Side-chain changes in a minibinder against a Tenacibaculum DUF7660 family protein

The binder covers a surface of helices and loops on its target, a DUF7660 family protein from Tenacibaculum. Part of this surface is rich in aspartate and glutamate and faces helix 3 of the binder. Beside it, a stretch of aromatic, aliphatic and polar side chains faces helix 4. Every structure described here, and every gain, loss or tie in binding, is a computed estimate rather than a measurement.

Target sequence: MIDIKEINKMEKKEDFTNFISLLIKSYDNSSNWENKNLKDYLEGLGSWIEDMDGFFENMNIDKPENINWKFIAMALSAATVYE

Starting binder sequence: SREQAIKDLEKAIEVLQRLKRLAKEGKLDVAELDRILNKMGKEQRNALNKLIWARIKALEAKGPLSKQEAEDLAALKIIFKSKMSLMAQRMVNQ

Each mutant carries a single change to the binder and is compared with the parent, meaning the best design at that point.

1. K42N — predicted call: worse. In the parent, Lys42 on helix 3 forms a salt bridge with target Glu83, lies against Asp40, and hydrogen-bonds to Asn35 and the backbone of Glu34. With asparagine here, the binder cannot be placed on the target with confidence. A short, neutral amide probably lacks both the reach and the charge for this acidic site. Lys42 stays.

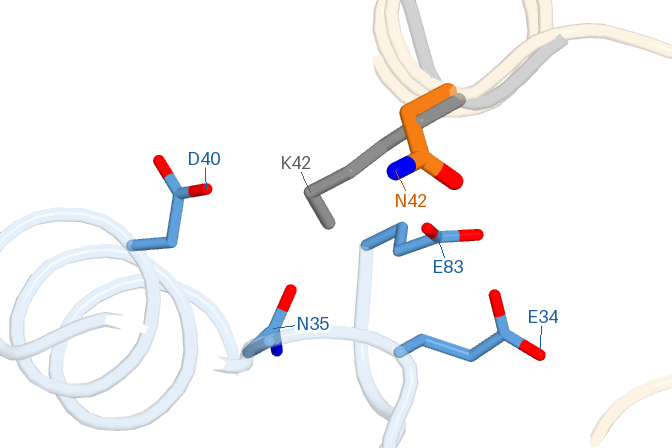
K42N laid onto the parent's pose, with the old side chain in gray, the new one in orange, and target Glu34, Asn35, Asp40 and Glu83 in blue. These views use one predicted model apiece and draw its polar contacts as dashes; only those that persist from model to model count as bonds in the text.

2. K83N predicted binding outlook: likely negative. Binder Lys83, on helix 4, only grazes target Glu83, yet the asparagine mutant has no reliable bound arrangement. So faint a contact does not explain the result. The starting design remains the parent.

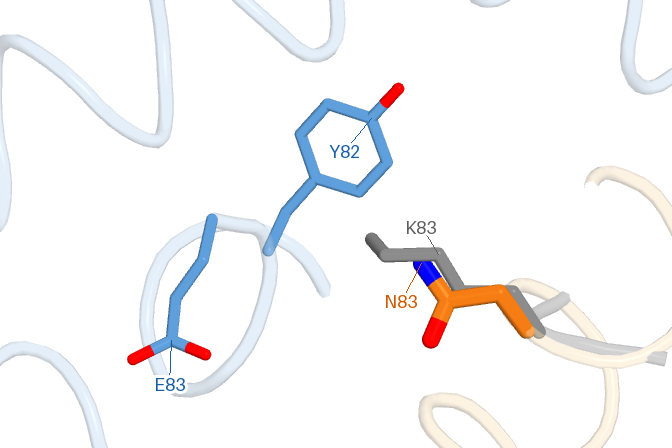
K83N laid onto the parent's pose, beside target Tyr82 and Glu83.

3. Taken alone, the M87V mutant is predicted to bind more tightly than the parent. Met87 on binder helix 4 touches target Trp48, Ala78, Val81 and Tyr82, whereas valine meets only Tyr82. Binder Arg90 gains a salt bridge to target Glu83, while binder Arg45 loses its bridge to Glu34 and binder Asn49 its hydrogen bond to the Glu83 backbone. A compact side chain may let the helix sit more comfortably, even though it touches less. M87V is carried forward.

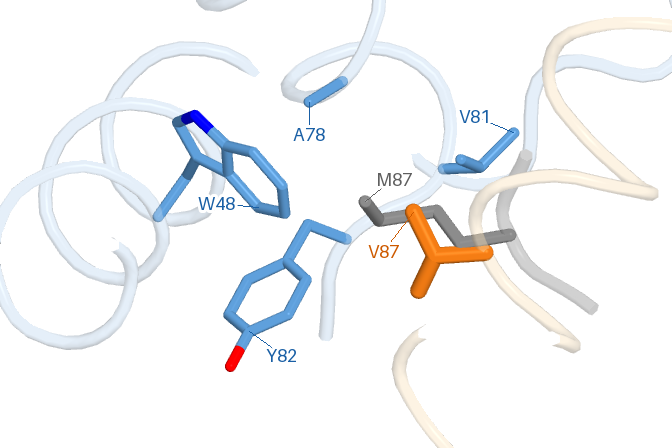
M87V with target Trp48, Ala78, Val81 and Tyr82.

4. Put simply, N49R is expected to leave the binder sticking about as before. Asn49 on binder helix 3 hydrogen-bonds to target Asp51 and rests against Glu83. Arginine forms salt bridges with target Glu50 and Asp51, hydrogen-bonds to Ser47, and lies along Ser47, Tyr82 and Glu83. The cost of immobilizing and desolvating a long, charged side chain may cancel what these contacts offer. The parent keeps Asn49.

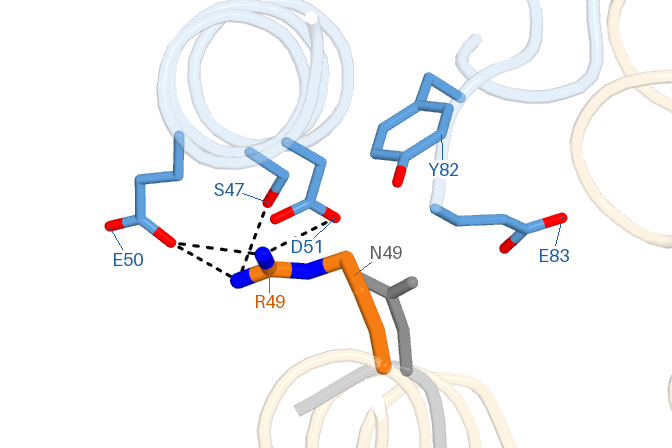
N49R with target Ser47, Glu50, Asp51, Tyr82 and Glu83.

5. In the calculations, K42Y is predicted to weaken binding greatly. The mutant gives up the lysine that links to target Asn35, Asp40 and Glu83, and no dependable binding pose emerges. Tyrosine is long but rigid and uncharged. Since a small and a large neutral replacement both fare poorly, the site probably needs a positive charge on a flexible arm. Lys42 is retained.

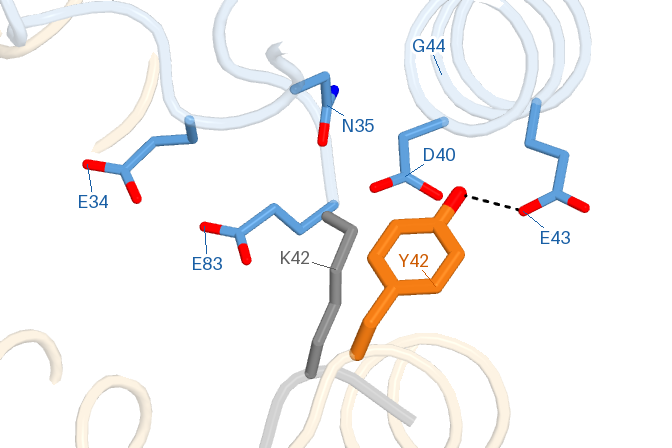
K42Y with target Glu34, Asn35, Asp40, Glu43 and Glu83.

6. N46K — predicted call: better. Asn46 on binder helix 3 hardly reaches target Glu43 and Glu83, while lysine forms salt bridges with target Asp40 and Glu43. Nearby, binder Lys42 and Asn49 regain hydrogen bonds to the backbones of target Glu34 and Glu83, respectively, and binder Arg45 again pairs with Glu34. The added charge seems to suit the acidic patch and may steady its neighbors. N46K joins M87V in the parent.

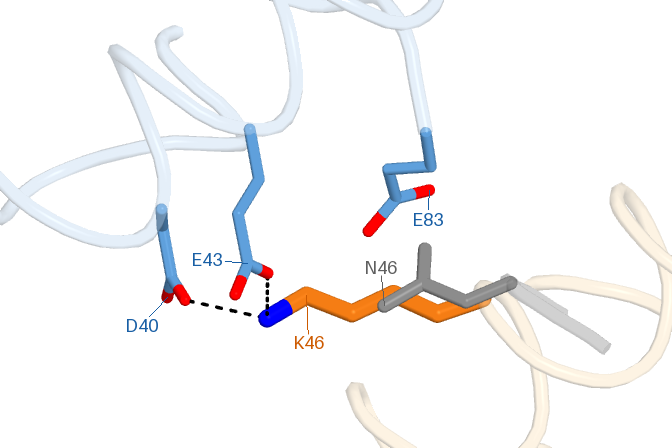
N46K with target Asp40, Glu43 and Glu83.

7. V87F predicted binding outlook: likely negative. Where valine touches only target Tyr82, phenylalanine also reaches Trp48, Phe55, Ala78 and Val81. Other contacts appear, including a salt bridge from binder Lys83 to target Asp51, but binder Arg90 loses target Val81 and Glu83, and binder Gln94 loses its hydrogen bond to Trp33. The ring may be accommodated at the expense of the surrounding fit. Val87 stays.

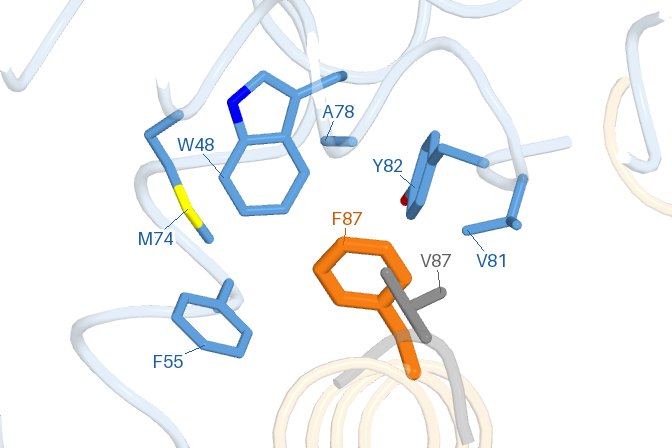
V87F with target Trp48, Phe55, Met74, Ala78, Val81 and Tyr82.

8. Taken alone, the V87M mutant is expected to bind less tightly than the parent. Restoring methionine extends contact from target Tyr82 to Trp48, Phe55, Ala78 and Val81. Meanwhile binder Lys83 comes away from target Tyr82, and binder Arg90 loses its salt bridge to Glu83. Both larger residues touch more of the target than valine and do worse, which suggests that space here is limited. The parent keeps valine.

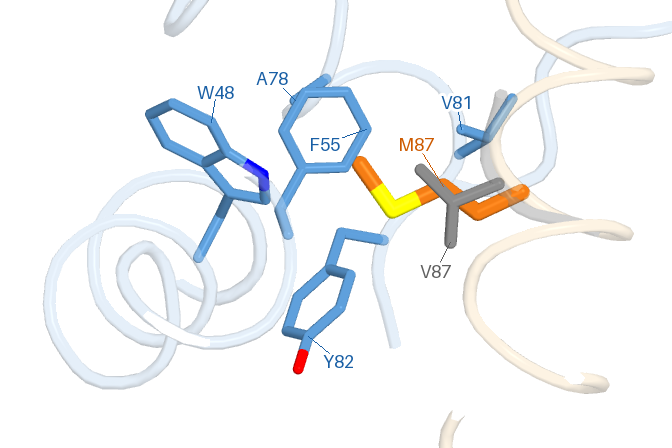
V87M with target Trp48, Phe55, Ala78, Val81 and Tyr82.

9. Put simply, K46Y loosens the binder's predicted hold. The lysine's salt bridges to target Asp40 and Glu43 give way to glancing contact with target Glu43, Ser47 and Glu83. Binder Arg45 loses its bridge to Glu34, and the binder's own Glu43 now sits close to target Glu43. Lys46 is kept, and probably serves both to attract the target and to offset repulsion between these acids.

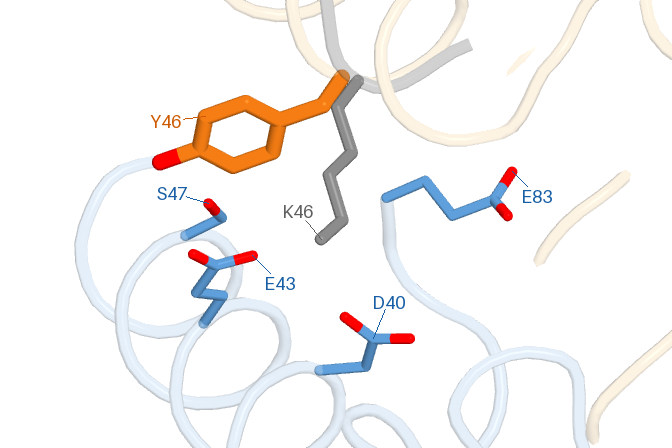
K46Y with target Asp40, Glu43, Ser47 and Glu83.

10. In the calculations, S85Y is predicted to weaken binding. Ser85 on binder helix 4 hydrogen-bonds to target Asn58, whereas tyrosine finds no lasting partner. The salt bridge from binder Arg90 to target Glu83 also goes. Both side chains carry a hydroxyl, but tyrosine probably holds it too far out to serve the same purpose. Ser85 remains.

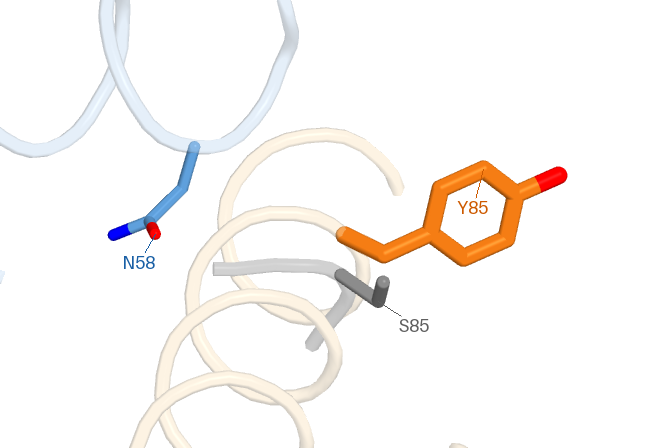
S85Y with target Asn58.

11. N49H — predicted call: no real difference. In this parent, Asn49 rests against target Glu83 and hydrogen-bonds to its backbone. Histidine bonds to target Asp51 instead and lies against Tyr82 and Glu83, while binder Lys83 loses its hydrogen bond to Tyr82. As with arginine, one set of polar contacts appears to substitute for another. The change is not kept.

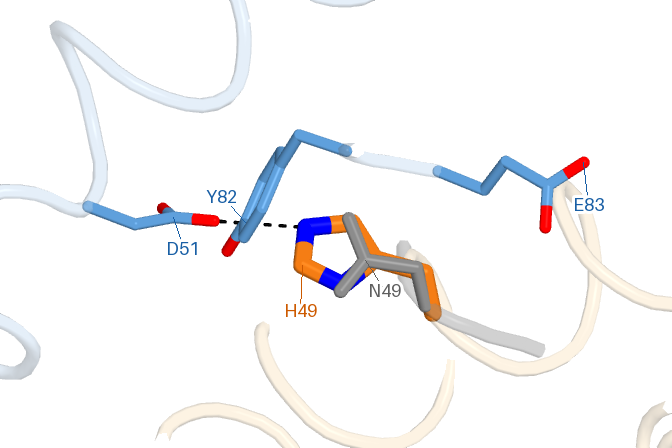
N49H with target Asp51, Tyr82 and Glu83.

12. M84Y predicted binding outlook: likely negative. Met84 on binder helix 4 nestles against target Phe55, Asn58 and Tyr82. Tyrosine keeps Phe55 but shifts toward target Trp48 and Gly54, with a hydrogen bond to the Asp51 backbone. Binder Lys83 also parts from target Tyr82. Flexible methionine may follow this surface better than a flat ring can, even one that adds a hydrogen bond. Met84 stays.

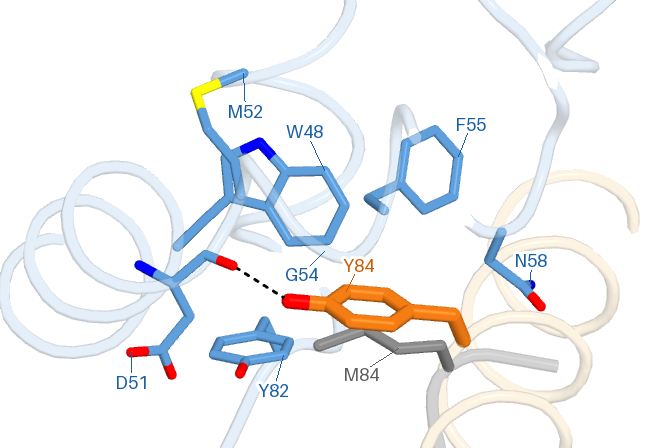
M84Y with target Trp48, Asp51, Gly54, Phe55, Asn58 and Tyr82.

13. Taken alone, the M91R mutant is predicted to bind far less tightly than the parent. Met91 on binder helix 4 sits in a largely nonpolar site formed by target Ile4, Phe55, Ser77 and Ala78. Arginine retains only Ser77, to which it hydrogen-bonds, and the links from binder Lys83 to target Tyr82 and binder Gln94 to Trp33 are lost. The likely cause is that a charged group cannot replace the hydrophobic packing. Met91 is retained.

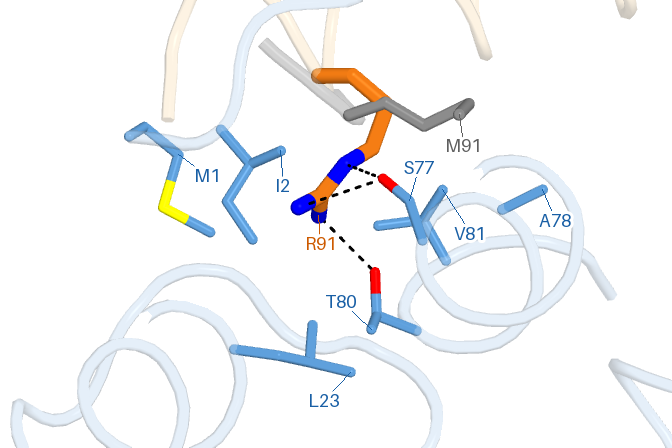
M91R with target Met1, Ile2, Ser77, Ala78, Thr80 and Val81.

14. Put simply, K83Y leaves the predicted grip about where it is. In the current parent, Lys83 lies against target Tyr82 and hydrogen-bonds to it. Tyrosine preserves the packing and bonds to the backbone of target Glu83. Positive charge therefore seems dispensable here, and the contrast with asparagine suggests that side-chain length matters more. The parent keeps Lys83.

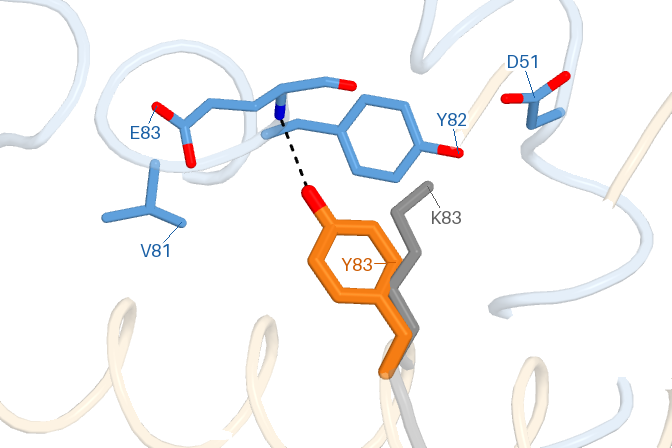
K83Y with target Asp51, Val81, Tyr82 and Glu83.

15. In the calculations, N93S is predicted to leave binding essentially unchanged. Asn93, at the end of binder helix 4, hydrogen-bonds to target Asn32 through its own backbone. Serine only brushes target Met1 and Asn32. The tie suggests that neither this bond nor the asparagine side chain contributes much. Asn93 stays.

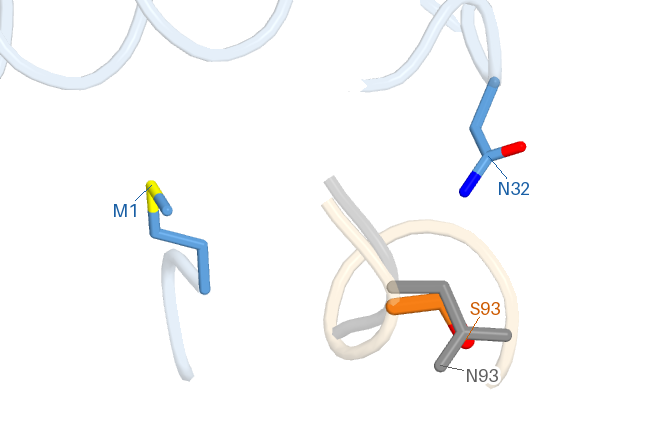
N93S with target Met1 and Asn32.

16. R45H — predicted call: worse. Arg45 on binder helix 3 forms salt bridges with target Glu34 and Glu83. Histidine still touches Glu83 and hydrogen-bonds to it, but the bridges disappear, as does the hydrogen bond from binder Lys83 to target Tyr82. Being shorter and mostly uncharged at neutral pH, histidine probably cannot span these carboxylates. Arg45 remains.

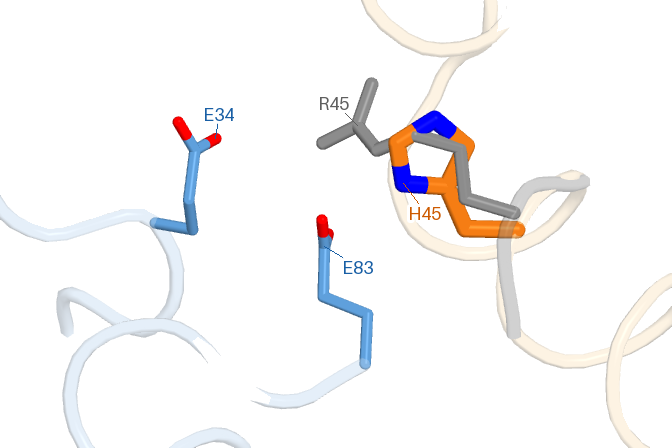
R45H with target Glu34 and Glu83.

17. W53V predicted binding outlook: likely positive. Trp53 on binder helix 3 leans on target Asp51 and hydrogen-bonds to it. Valine keeps the contact without the bond, and binder Lys83 lets go of target Tyr82. These losses do not explain the improvement, although a bulky indole may be awkward beside this acidic surface. W53V is carried forward.

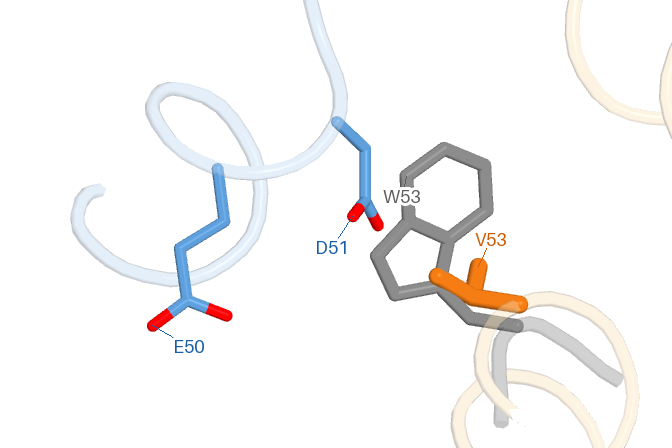
W53V with target Glu50 and Asp51.

18. Taken alone, the V92N mutant is expected to bind more tightly than the parent. Val92, near the end of binder helix 4, skims target Met1, Ile2 and Asp3. Asparagine settles against target Asp3 and Ile4 and hydrogen-bonds to the Ile4 backbone. Binder Met91 gains contact with target Met74, while binder Lys81 leaves Asn58. The amide plausibly secures the target's N-terminal segment as valine's side chain cannot. V92N enters the parent.

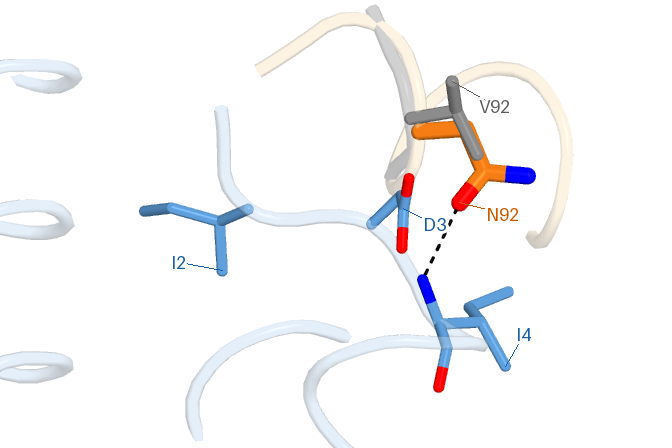
V92N with target Ile2, Asp3 and Ile4.

19. Put simply, V53E is predicted to leave the binder sticking much as before. In this parent, Val53 scarcely meets target Asp51. Glutamate brings a negative charge near target Glu50 and Asp51, and neighboring contacts rearrange: binder Asn49 and Met84 lose links to Asp51, while binder Phe80 moves to it from Gly54. The contacts do not explain why repulsion carries no evident cost, though solvent may screen it. Val53 is kept.

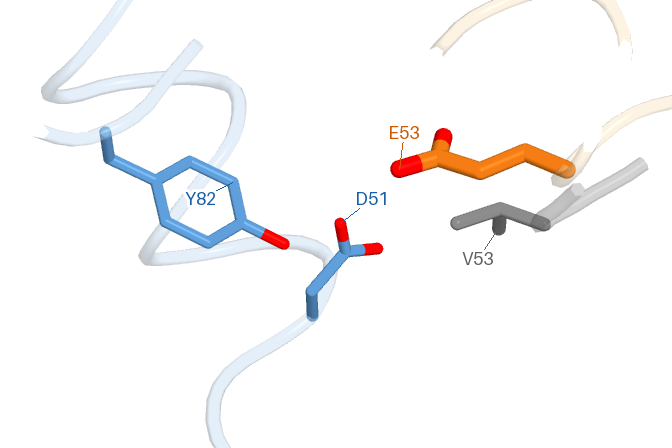
V53E with target Asp51 and Tyr82.

The best design overall is mutant 18, which combines N46K, W53V, M87V and V92N. It is predicted to bind far better than the starting design, and its interface is modelled with confidence.

Final binder sequence: SREQAIKDLEKAIEVLQRLKRLAKEGKLDVAELDRILNKMGKEQRKALNKLIVARIKALEAKGPLSKQEAEDLAALKIIFKSKMSLVAQRMNNQ

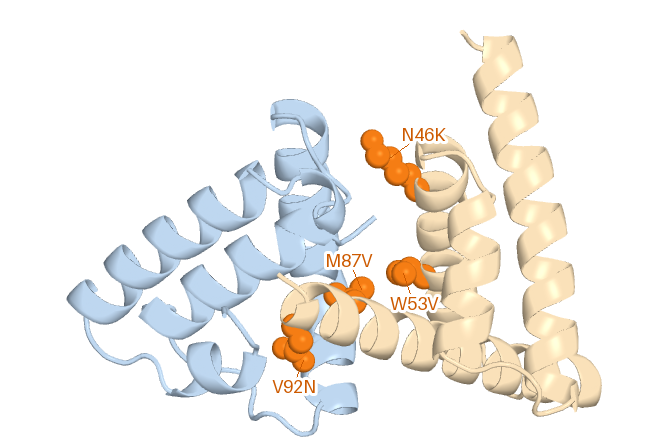
The whole final complex, with the target in pale blue, the binder in pale orange, and side chains that differ from the start as orange spheres.

On binder helix 3, the predictions favor long, positively charged side chains. Lys42, Arg45 and Lys46 together engage target Glu34, Asp40, Glu43 and Glu83, and every neutral alternative tried at these positions does worse. Charge appears to help only in particular places, however. Position 49 accepts asparagine, histidine or arginine about equally, and at position 53 valine outperforms tryptophan while glutamate roughly matches valine.

On binder helix 4, the predictions favor nonpolar side chains of suitable size: flexible methionines at 84 and 91, both against target Phe55 and its surroundings, and a compact valine at 87 against target Tyr82. Small polar residues complete the interface, with binder Ser85 bonding to target Asn58 and binder Asn92 to the backbone of target Ile4. Position 83 takes lysine or tyrosine, and position 93 asparagine or serine.

The predictions argue against removing the positive charges at 42, 45 and 46, and against arginine at 91, bulkier residues at 87, tyrosine at 84 or 85, and asparagine at 83. On this target, touching more residues does not by itself improve predicted binding.